# Nanobody variants against a bacterial 2Fe-2S cluster binding protein

The target is a bacterial 2Fe-2S iron-sulfur cluster binding domain-containing protein, or possibly one domain of it.

Target sequence: MTRISYVDAAGDAREVDVRPGLSIADGALFNGVKGIEADCGGCCACATCHVWFDPEWYRRLPPVEELEELMLDHAVDRRETSRLSCQLRVDDALEGLVVHVPQRQYL

Starting nanobody (VHH): QLQLVESGGGLVQAGGSLRLSCTASGSIFRQGWFRQGPGKEREFVASIYIKIGITFYVDSVKGRFTISRDNAKNTLYLQMNSLKSEDTAVYYCAAIVDPADLEYTHWGKGTRVTVSS

The two are predicted to dock like this:
């Protein structure tokens, strides 16, 4: 299990244990974390699993692939460290990861 | 406005220890330490999320440095053990006040650490 914390815009956090191999979006959905929707079911056809990372964590993440980059253009409140959480698989290297949940996924 | 005041820097021999402190004048969401060595860009060292206590370290200091906080004193610490000459730098305390910010918005003036061989 990998410990991941989901932090909202008010600074409130939900810490969960996520089984390696699941996505960061799966961790949120399976544990009732608010603010991550994944309307397309994680197939990278929407941007409602949009999250932000601290810059120091962002540099450690796998590179953004072309389809994710295209879908990020549709993310509400996109920042430089934006990712689609459904595209990020959990493993032991992510122990203690903090995921910033945007205030909204829709306009 | 939030003020950050560092202390505890100085000259120390390699293998030695120092403890840096940073006292803050207001509320903080996330706090951390950065350093800038001679002729180098400022680099991240360690951070702590105040409310949840999660810490993160750059690989070069893991196992040697410990970030901690005394919430009653609103003071951040960096315990630096097994110091190396490459740890020589000006160390800066930094803070994020608004949880929605991903970049550090407030900075101290820094405290100099010199590690001699």
């Amino acid at each position: 299990m990998t410990r991941i914390s989901y932090v909202d815009a008010a600074g409130d956090a939900r810490e969960v244990d996520v089984r390696p191999g699941l996505s960061i979006a799966d961790g949120a959905l399976f544990n009732g974390v608010k603010g991550i929707e994944a309307d397309c079911g994680g197939c990278c056809a929407c941007a409602t699993c949009h999250v932000w990372f601290d810059p120091e964590w962002y540099r450690r993440l796998p590179p953004v692939e072309e389809l994710e980059e295209l879908m990020l253009d549709h993310a509400v409140d996109r920042r430089e460290t934006s990712r689609l959480s459904c595209q990020l698989r959990v493993d032991d290297a992510l122990e203690g990861l903090v995921v910033h949940v945007p205030q909204r996924q829709y306009l | 406005q939030l003020q950050l005041v560092e202390s505890g820097g100085g000259l120390v021999q390699a293998g030695g220890s120092l403890r840096l402190s940073c006292t803050a004048s207001g509320s903080i969401f996330r706090q951390g330490w950065f350093r800038q060595g001679p002729g180098k860009e400022r680099e991240f060292v360690a951070s702590i999320y105040i409310k949840i206590g999660i810490t993160f370290y750059v690989d070069s200091v893991k196992g040697r440095f410990t970030i901690s906080r005394d919430n009653a004193k609103n003071t951040l610490y960096l315990q630096m053990n097994s110091l190396k000459s490459e740890d020589t730098a000006v160390y800066y305390c930094a803070a994020i006040v608004d949880p929605a910010d991903l970049e550090y918005t407030h900075w101290g003036k820094g405290t100099r650490v010199t590690v001699s061989s």

All structures and outcomes described here are predicted by computation, and none has been measured. Numbering is sequential along each chain and follows no antibody scheme.

The site on the target combines a helical stretch (Glu56, Trp57, Arg60), a surface of strands (Val7, Gly11 to Ala13, Trp52, Val98, His100) and loops carrying Ala10, Asp54 and Arg79. The starting binder meets it with a mixture of salt bridges, hydrogen bonds and hydrophobic packing. Each mutant is made from, and compared with, the best design so far, called the parent.

## 1. R30K

R30K is predicted to strengthen binding greatly, and the mutant becomes the parent. Binder Arg30 rests against target Asp54 and forms salt bridges with Asp54 and Glu56. Lysine gives up the packing but keeps the bridges. Its compact ammonium group may fit these carboxylates better than a broad guanidinium, although the contacts alone do not explain so large a gain.

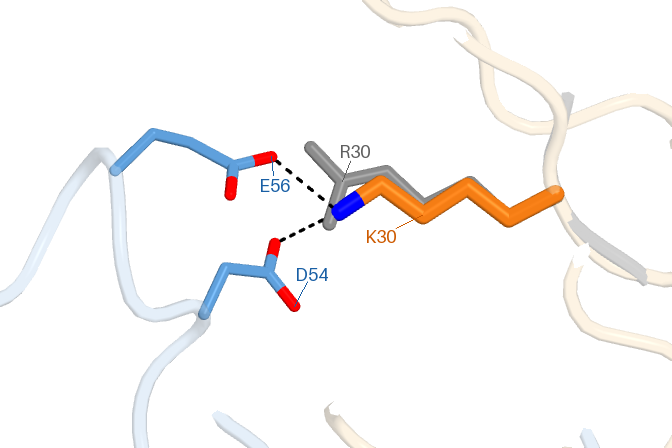
R30K beside target Asp54 and Glu56, with the old side chain in gray, the new one in orange and target residues in blue. These views use one predicted model apiece and draw its polar contacts as dashes; a bond that most other predictions lack is treated as absent in the text.

## 2. I52Y/A100Y

The I52Y/A100Y mutant is a much poorer predicted binder and is set aside. Binder Tyr52 retains the contact with target Ala13, hydrogen bonds to its backbone and reaches Asp12. Binder Tyr100 keeps the backbone hydrogen bond to target Arg79 and adds packing against Ala9, Trp52, Arg79 and Gln103. Meanwhile, binder Phe29 loses target Val7. The added bulk may disturb how the binder sits, but neither mutation can be blamed alone.

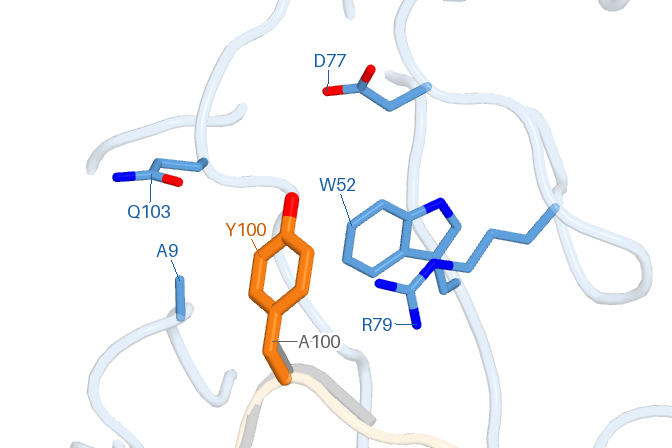
A100Y among target Ala9, Trp52, Asp77, Arg79 and Gln103.

## 3. L102Q

With L102Q, computed binding goes down sharply. Binder Leu102 lies against target Trp52, Arg79 and His100, whereas the glutamine mutant cannot be placed reliably. A polar amide is probably a poor partner for the ring faces and aliphatic atoms that leucine covers, and the parent is kept.

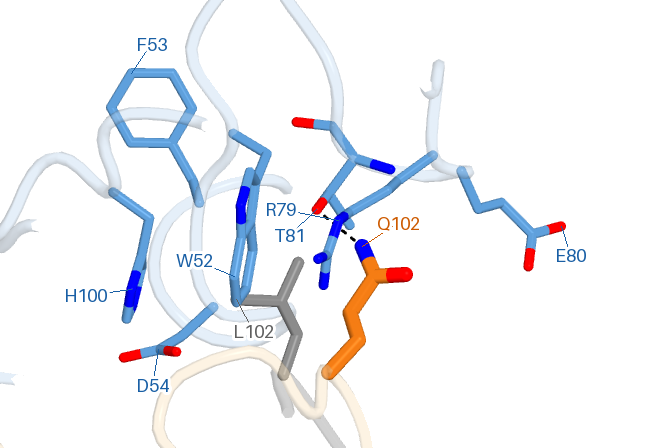
L102Q with nearby target residues, including Trp52, Arg79 and His100.

## 4. I28T/I54V

I28T/I54V is computed to be favorable, and both mutations are carried forward. Binder position 28 has no persistent target contact before or after, and binder Val54 touches target Val98 as isoleucine did. Binder Lys62 is again close to the like-charged target Arg60, as in the starting design. These contacts do not account for the gain, which could come from either mutation.

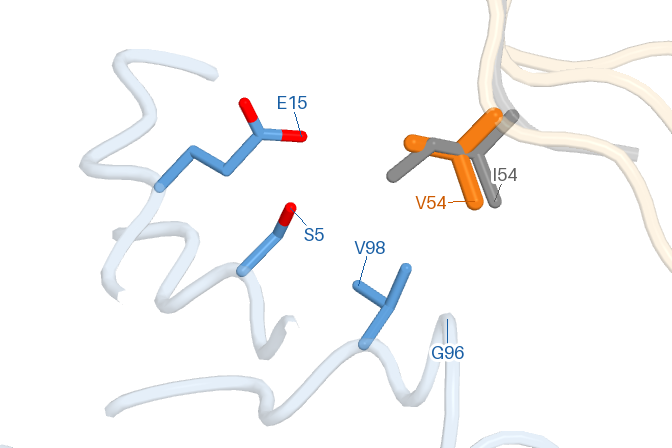
I54V near target Ser5, Glu15, Gly96 and Val98.

## 5. Y49K

Y49K is predicted to weaken binding severely. In the parent, binder Tyr49 hydrogen bonds to target Asp54 and His100 while packing against Val98 and His100. The mutant docks differently, with Lys49 forming salt bridges to target Glu37 and Asp39. These ion pairs apparently cannot make up for the original arrangement, so tyrosine stays.

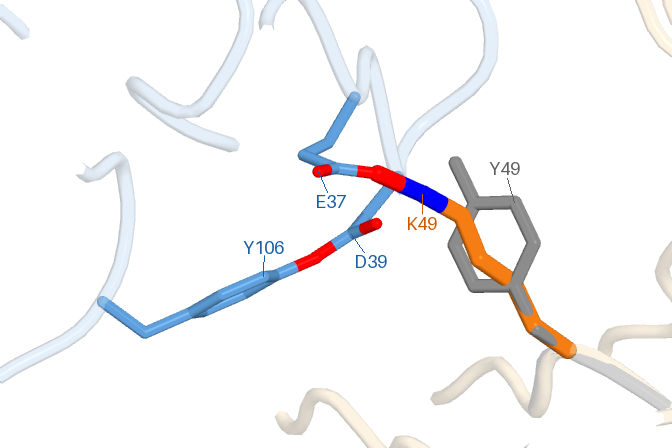
Y49K with target Glu37, Asp39 and Tyr106, the old binder superimposed on the new pose.

## 6. F29L/S47D

F29L/S47D is computed to be highly unfavorable and is dropped. Binder Phe29 covers target Val7 and Gly11, but leucine holds no stable contact. Binder Ser47 only grazes target Glu56, and aspartate puts a negative charge beside that carboxylate. Binder Val54 also loses target Val98. Lost packing and charge repulsion are both plausible causes, and this mutant does not separate them.

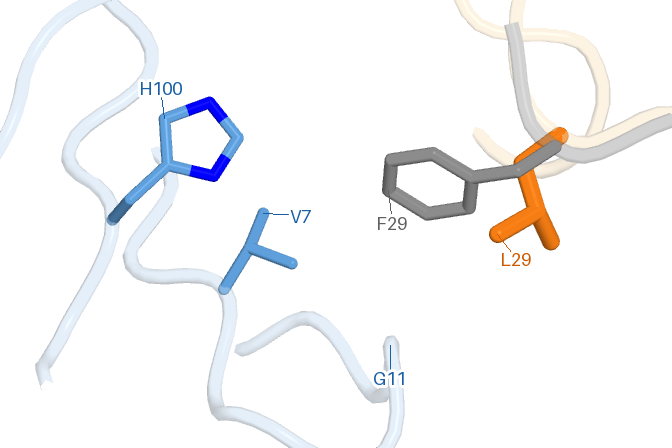
F29L near target Val7, Gly11 and His100.

## 7. Y49T

Y49T gives a far poorer predicted binder than the parent, and its modelled placement is uncertain. Threonine retains a hydroxyl, but it is probably too short to reach target Asp54 and His100 as binder Tyr49 does, and it has no ring to lay over target Val98.

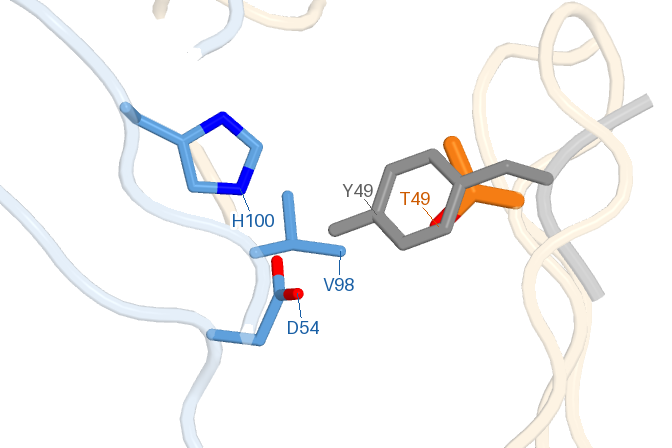
Y49T with target Asp54, Val98 and His100.

## 8. F56Y

F56Y leaves computed binding essentially unchanged, so the parent keeps phenylalanine. Either ring sits against target Glu56, Trp57 and Arg60, and tyrosine adds a hydrogen bond to Arg60. That bond may simply replace one made with water, bringing little net benefit.

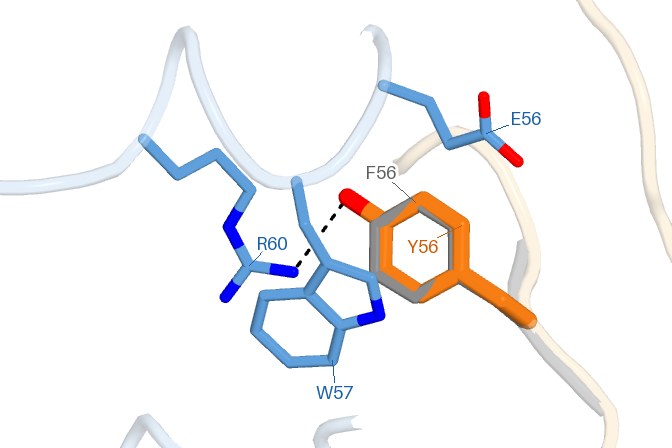
F56Y against target Glu56, Trp57 and Arg60.

## 9. K30P

Computed binding goes down steeply with K30P. Binder Lys30 pairs with target Asp54 and Glu56, while the mutant has no dependable docked structure. Proline removes the positive charge and restricts the backbone, and either effect could underlie the loss.

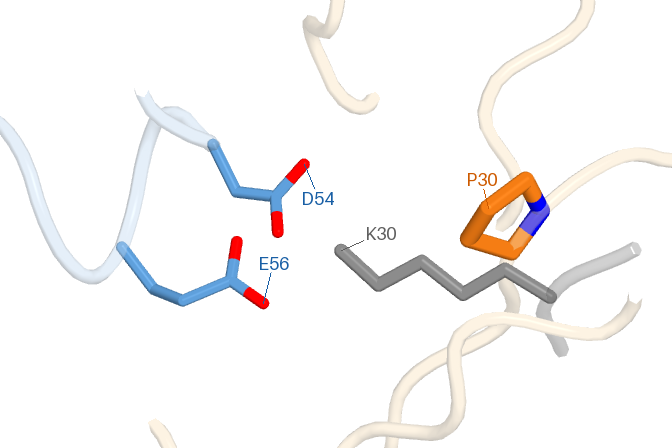
K30P beside target Asp54 and Glu56.

## 10. L102R

L102R is predicted to weaken binding greatly. No trustworthy arrangement replaces the packing of binder Leu102 on target Trp52, Arg79 and His100. Repulsion from Arg79 may contribute, but neutral glutamine also fares badly, so the simpler inference is that this patch prefers a hydrophobic side chain.

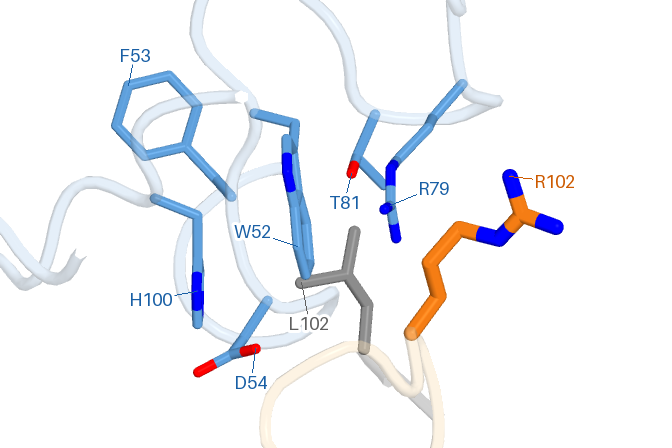
L102R with surrounding target residues, including Trp52, Arg79 and His100.

## 11. I52V

I52V is computed to be unfavorable and is not retained. Binder Val52 still touches target Ala13, as isoleucine does. With the partner unchanged, a plausible explanation is that the shorter side chain buries less nonpolar surface.

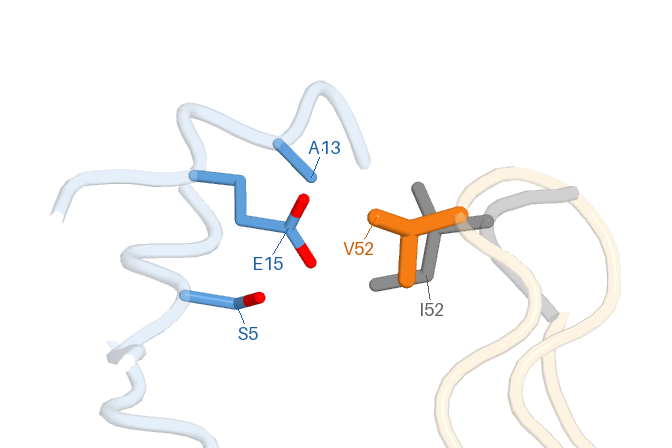
I52V near target Ser5, Ala13 and Glu15.

## 12. K30S/Y104R

The K30S/Y104R mutant is a much poorer predicted binder, and its position on the target is unresolved. Serine cannot form the salt bridges of binder Lys30 with target Asp54 and Glu56, whereas binder Tyr104 only brushes Glu56 in the parent. Loss of the bridges would agree with K30P, but an effect of Y104R cannot be excluded.

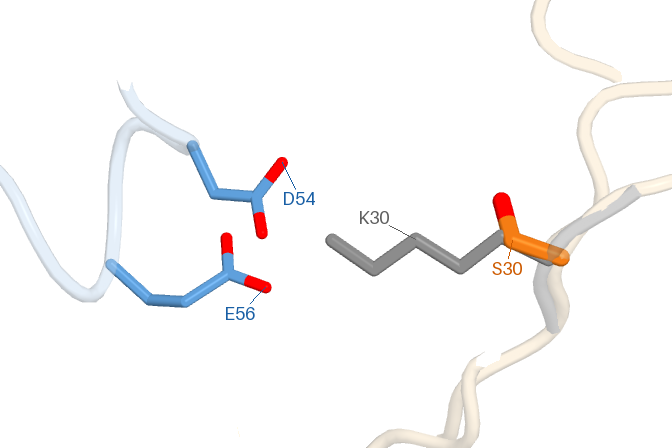
K30S with target Asp54 and Glu56, the mutant superimposed on the parent's pose.

## 13. I52N

With I52N, computed binding goes down by a wide margin. Where binder Ile52 packs against target Ala13, asparagine only skims Ser5 and Ala13, and binder Val54 loses target Val98. A small polar residue seems ill suited to this strand surface and may loosen the neighboring packing.

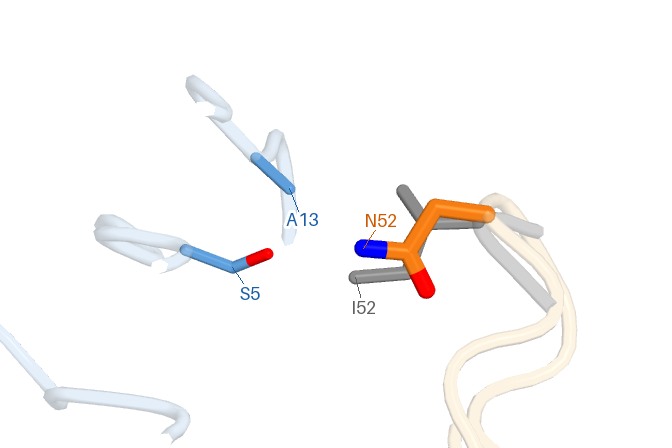
I52N beside target Ser5 and Ala13.

## 14. I52F

I52F is predicted to strengthen binding, and this mutant becomes the parent. Binder Phe52 keeps target Ala13 and extends to Val7, which binder Phe29 no longer touches. Together with the valine and asparagine results, this suggests a preference for a large nonpolar side chain. The earlier loss with the similarly sized tyrosine could reflect its hydroxyl or the accompanying A100Y.

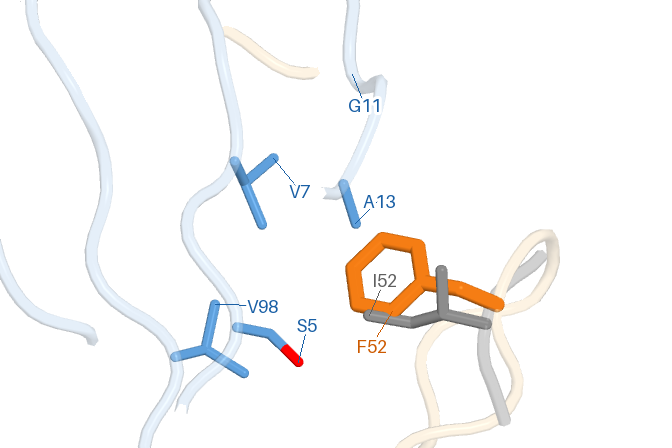
I52F among target Ser5, Val7, Gly11, Ala13 and Val98.

## 15. P99S

P99S is computed to be about neutral, and proline is kept. Binder Pro99 rests on target Ala10 and Gly11, whereas serine hydrogen bonds to the backbone of target Ala9. The two kinds of interaction appear to be of similar value here.

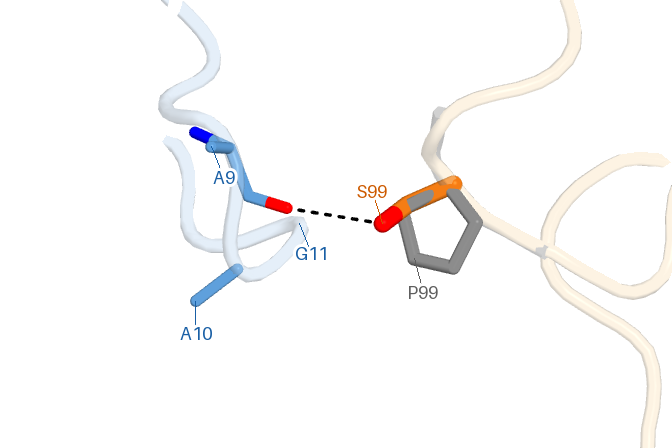
P99S next to target Ala9, Ala10 and Gly11.

## 16. Y49G/E103D

Y49G/E103D is predicted to weaken binding drastically, leaving no well-defined complex. Glycine removes the side chain through which binder Tyr49 engages target Asp54, Val98 and His100. Binder Glu103 lies near the like-charged target Glu80, and aspartate preserves that charge. The other mutations at position 49 suggest that Y49G could suffice for the loss, although E103D is not tested alone.

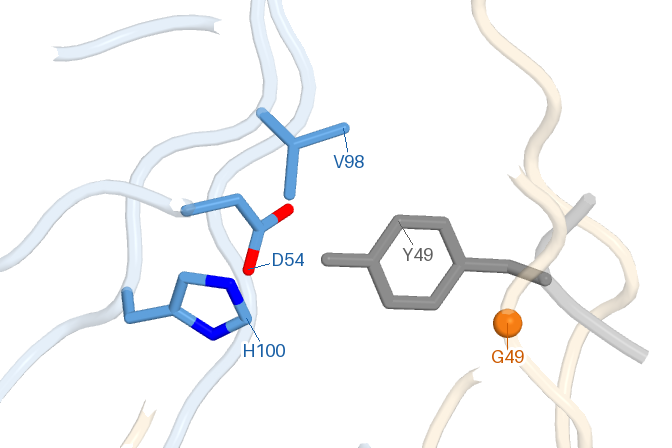
Y49G with target Asp54, Val98 and His100.

## 17. Y49H

Y49H yields a far poorer predicted binder, and the parent stands. Binder His49 keeps the hydrogen bond to target Asp54 and the packing on Val98, but neither bonds to nor packs against His100. Binder Phe29 regains target Val7 and binder Ser47 hydrogen bonds to target Glu56, without offsetting the loss. Tyrosine's longer reach toward target His100 therefore seems important.

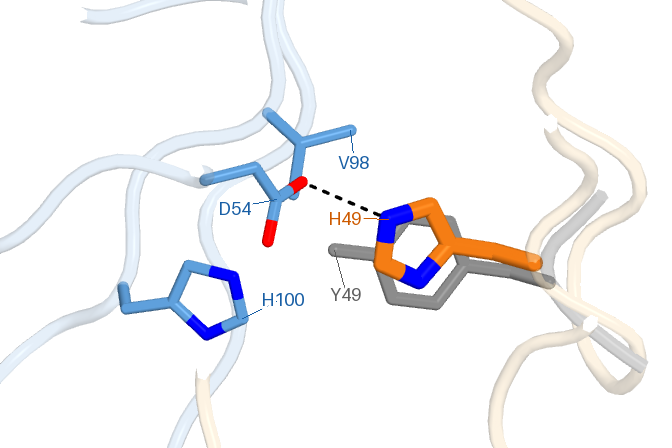
Y49H beside target Asp54, Val98 and His100.

## The final design and the preferences of the site

The best design carries I28T/R30K/I52F/I54V. It is a much better predicted binder than the starting nanobody, and its interface is modelled with confidence.

Final sequence: QLQLVESGGGLVQAGGSLRLSCTASGSTFKQGWFRQGPGKEREFVASIYIKFGVTFYVDSVKGRFTISRDNAKNTLYLQMNSLKSEDTAVYYCAAIVDPADLEYTHWGKGTRVTVSS

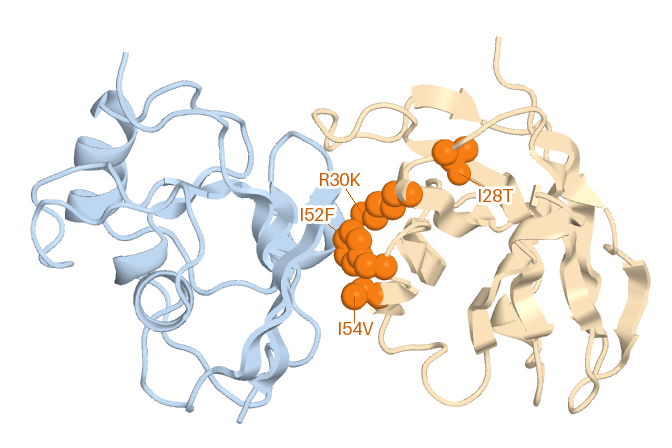
The final complex, with the target in pale blue, the binder in pale orange and side chains that differ from the start as orange spheres.

The predictions favor an interface built on binder positions 30, 49, 52 and 102. Position 30 does best with lysine, ahead of arginine, facing target Asp54 and Glu56. Position 49 calls for tyrosine, which combines hydrogen bonding and packing across target Asp54, Val98 and His100. Position 52 prefers a large hydrophobic group, with phenylalanine spanning target Val7 and Ala13, and position 102 suits leucine against target Trp52 and His100. There is more freedom at binder position 56, which accepts phenylalanine or tyrosine, and at 99, which accepts proline or serine. Binder Thr28 and Val54 are supported only as a pair.

The predictions disfavor replacing binder Tyr49, shrinking position 52, and placing a polar or charged residue at 102. With less certainty about the cause, they also argue against removing the positive charge at 30, introducing tyrosines at both 52 and 100, and combining loss of the Phe29 ring with an acidic residue beside target Glu56.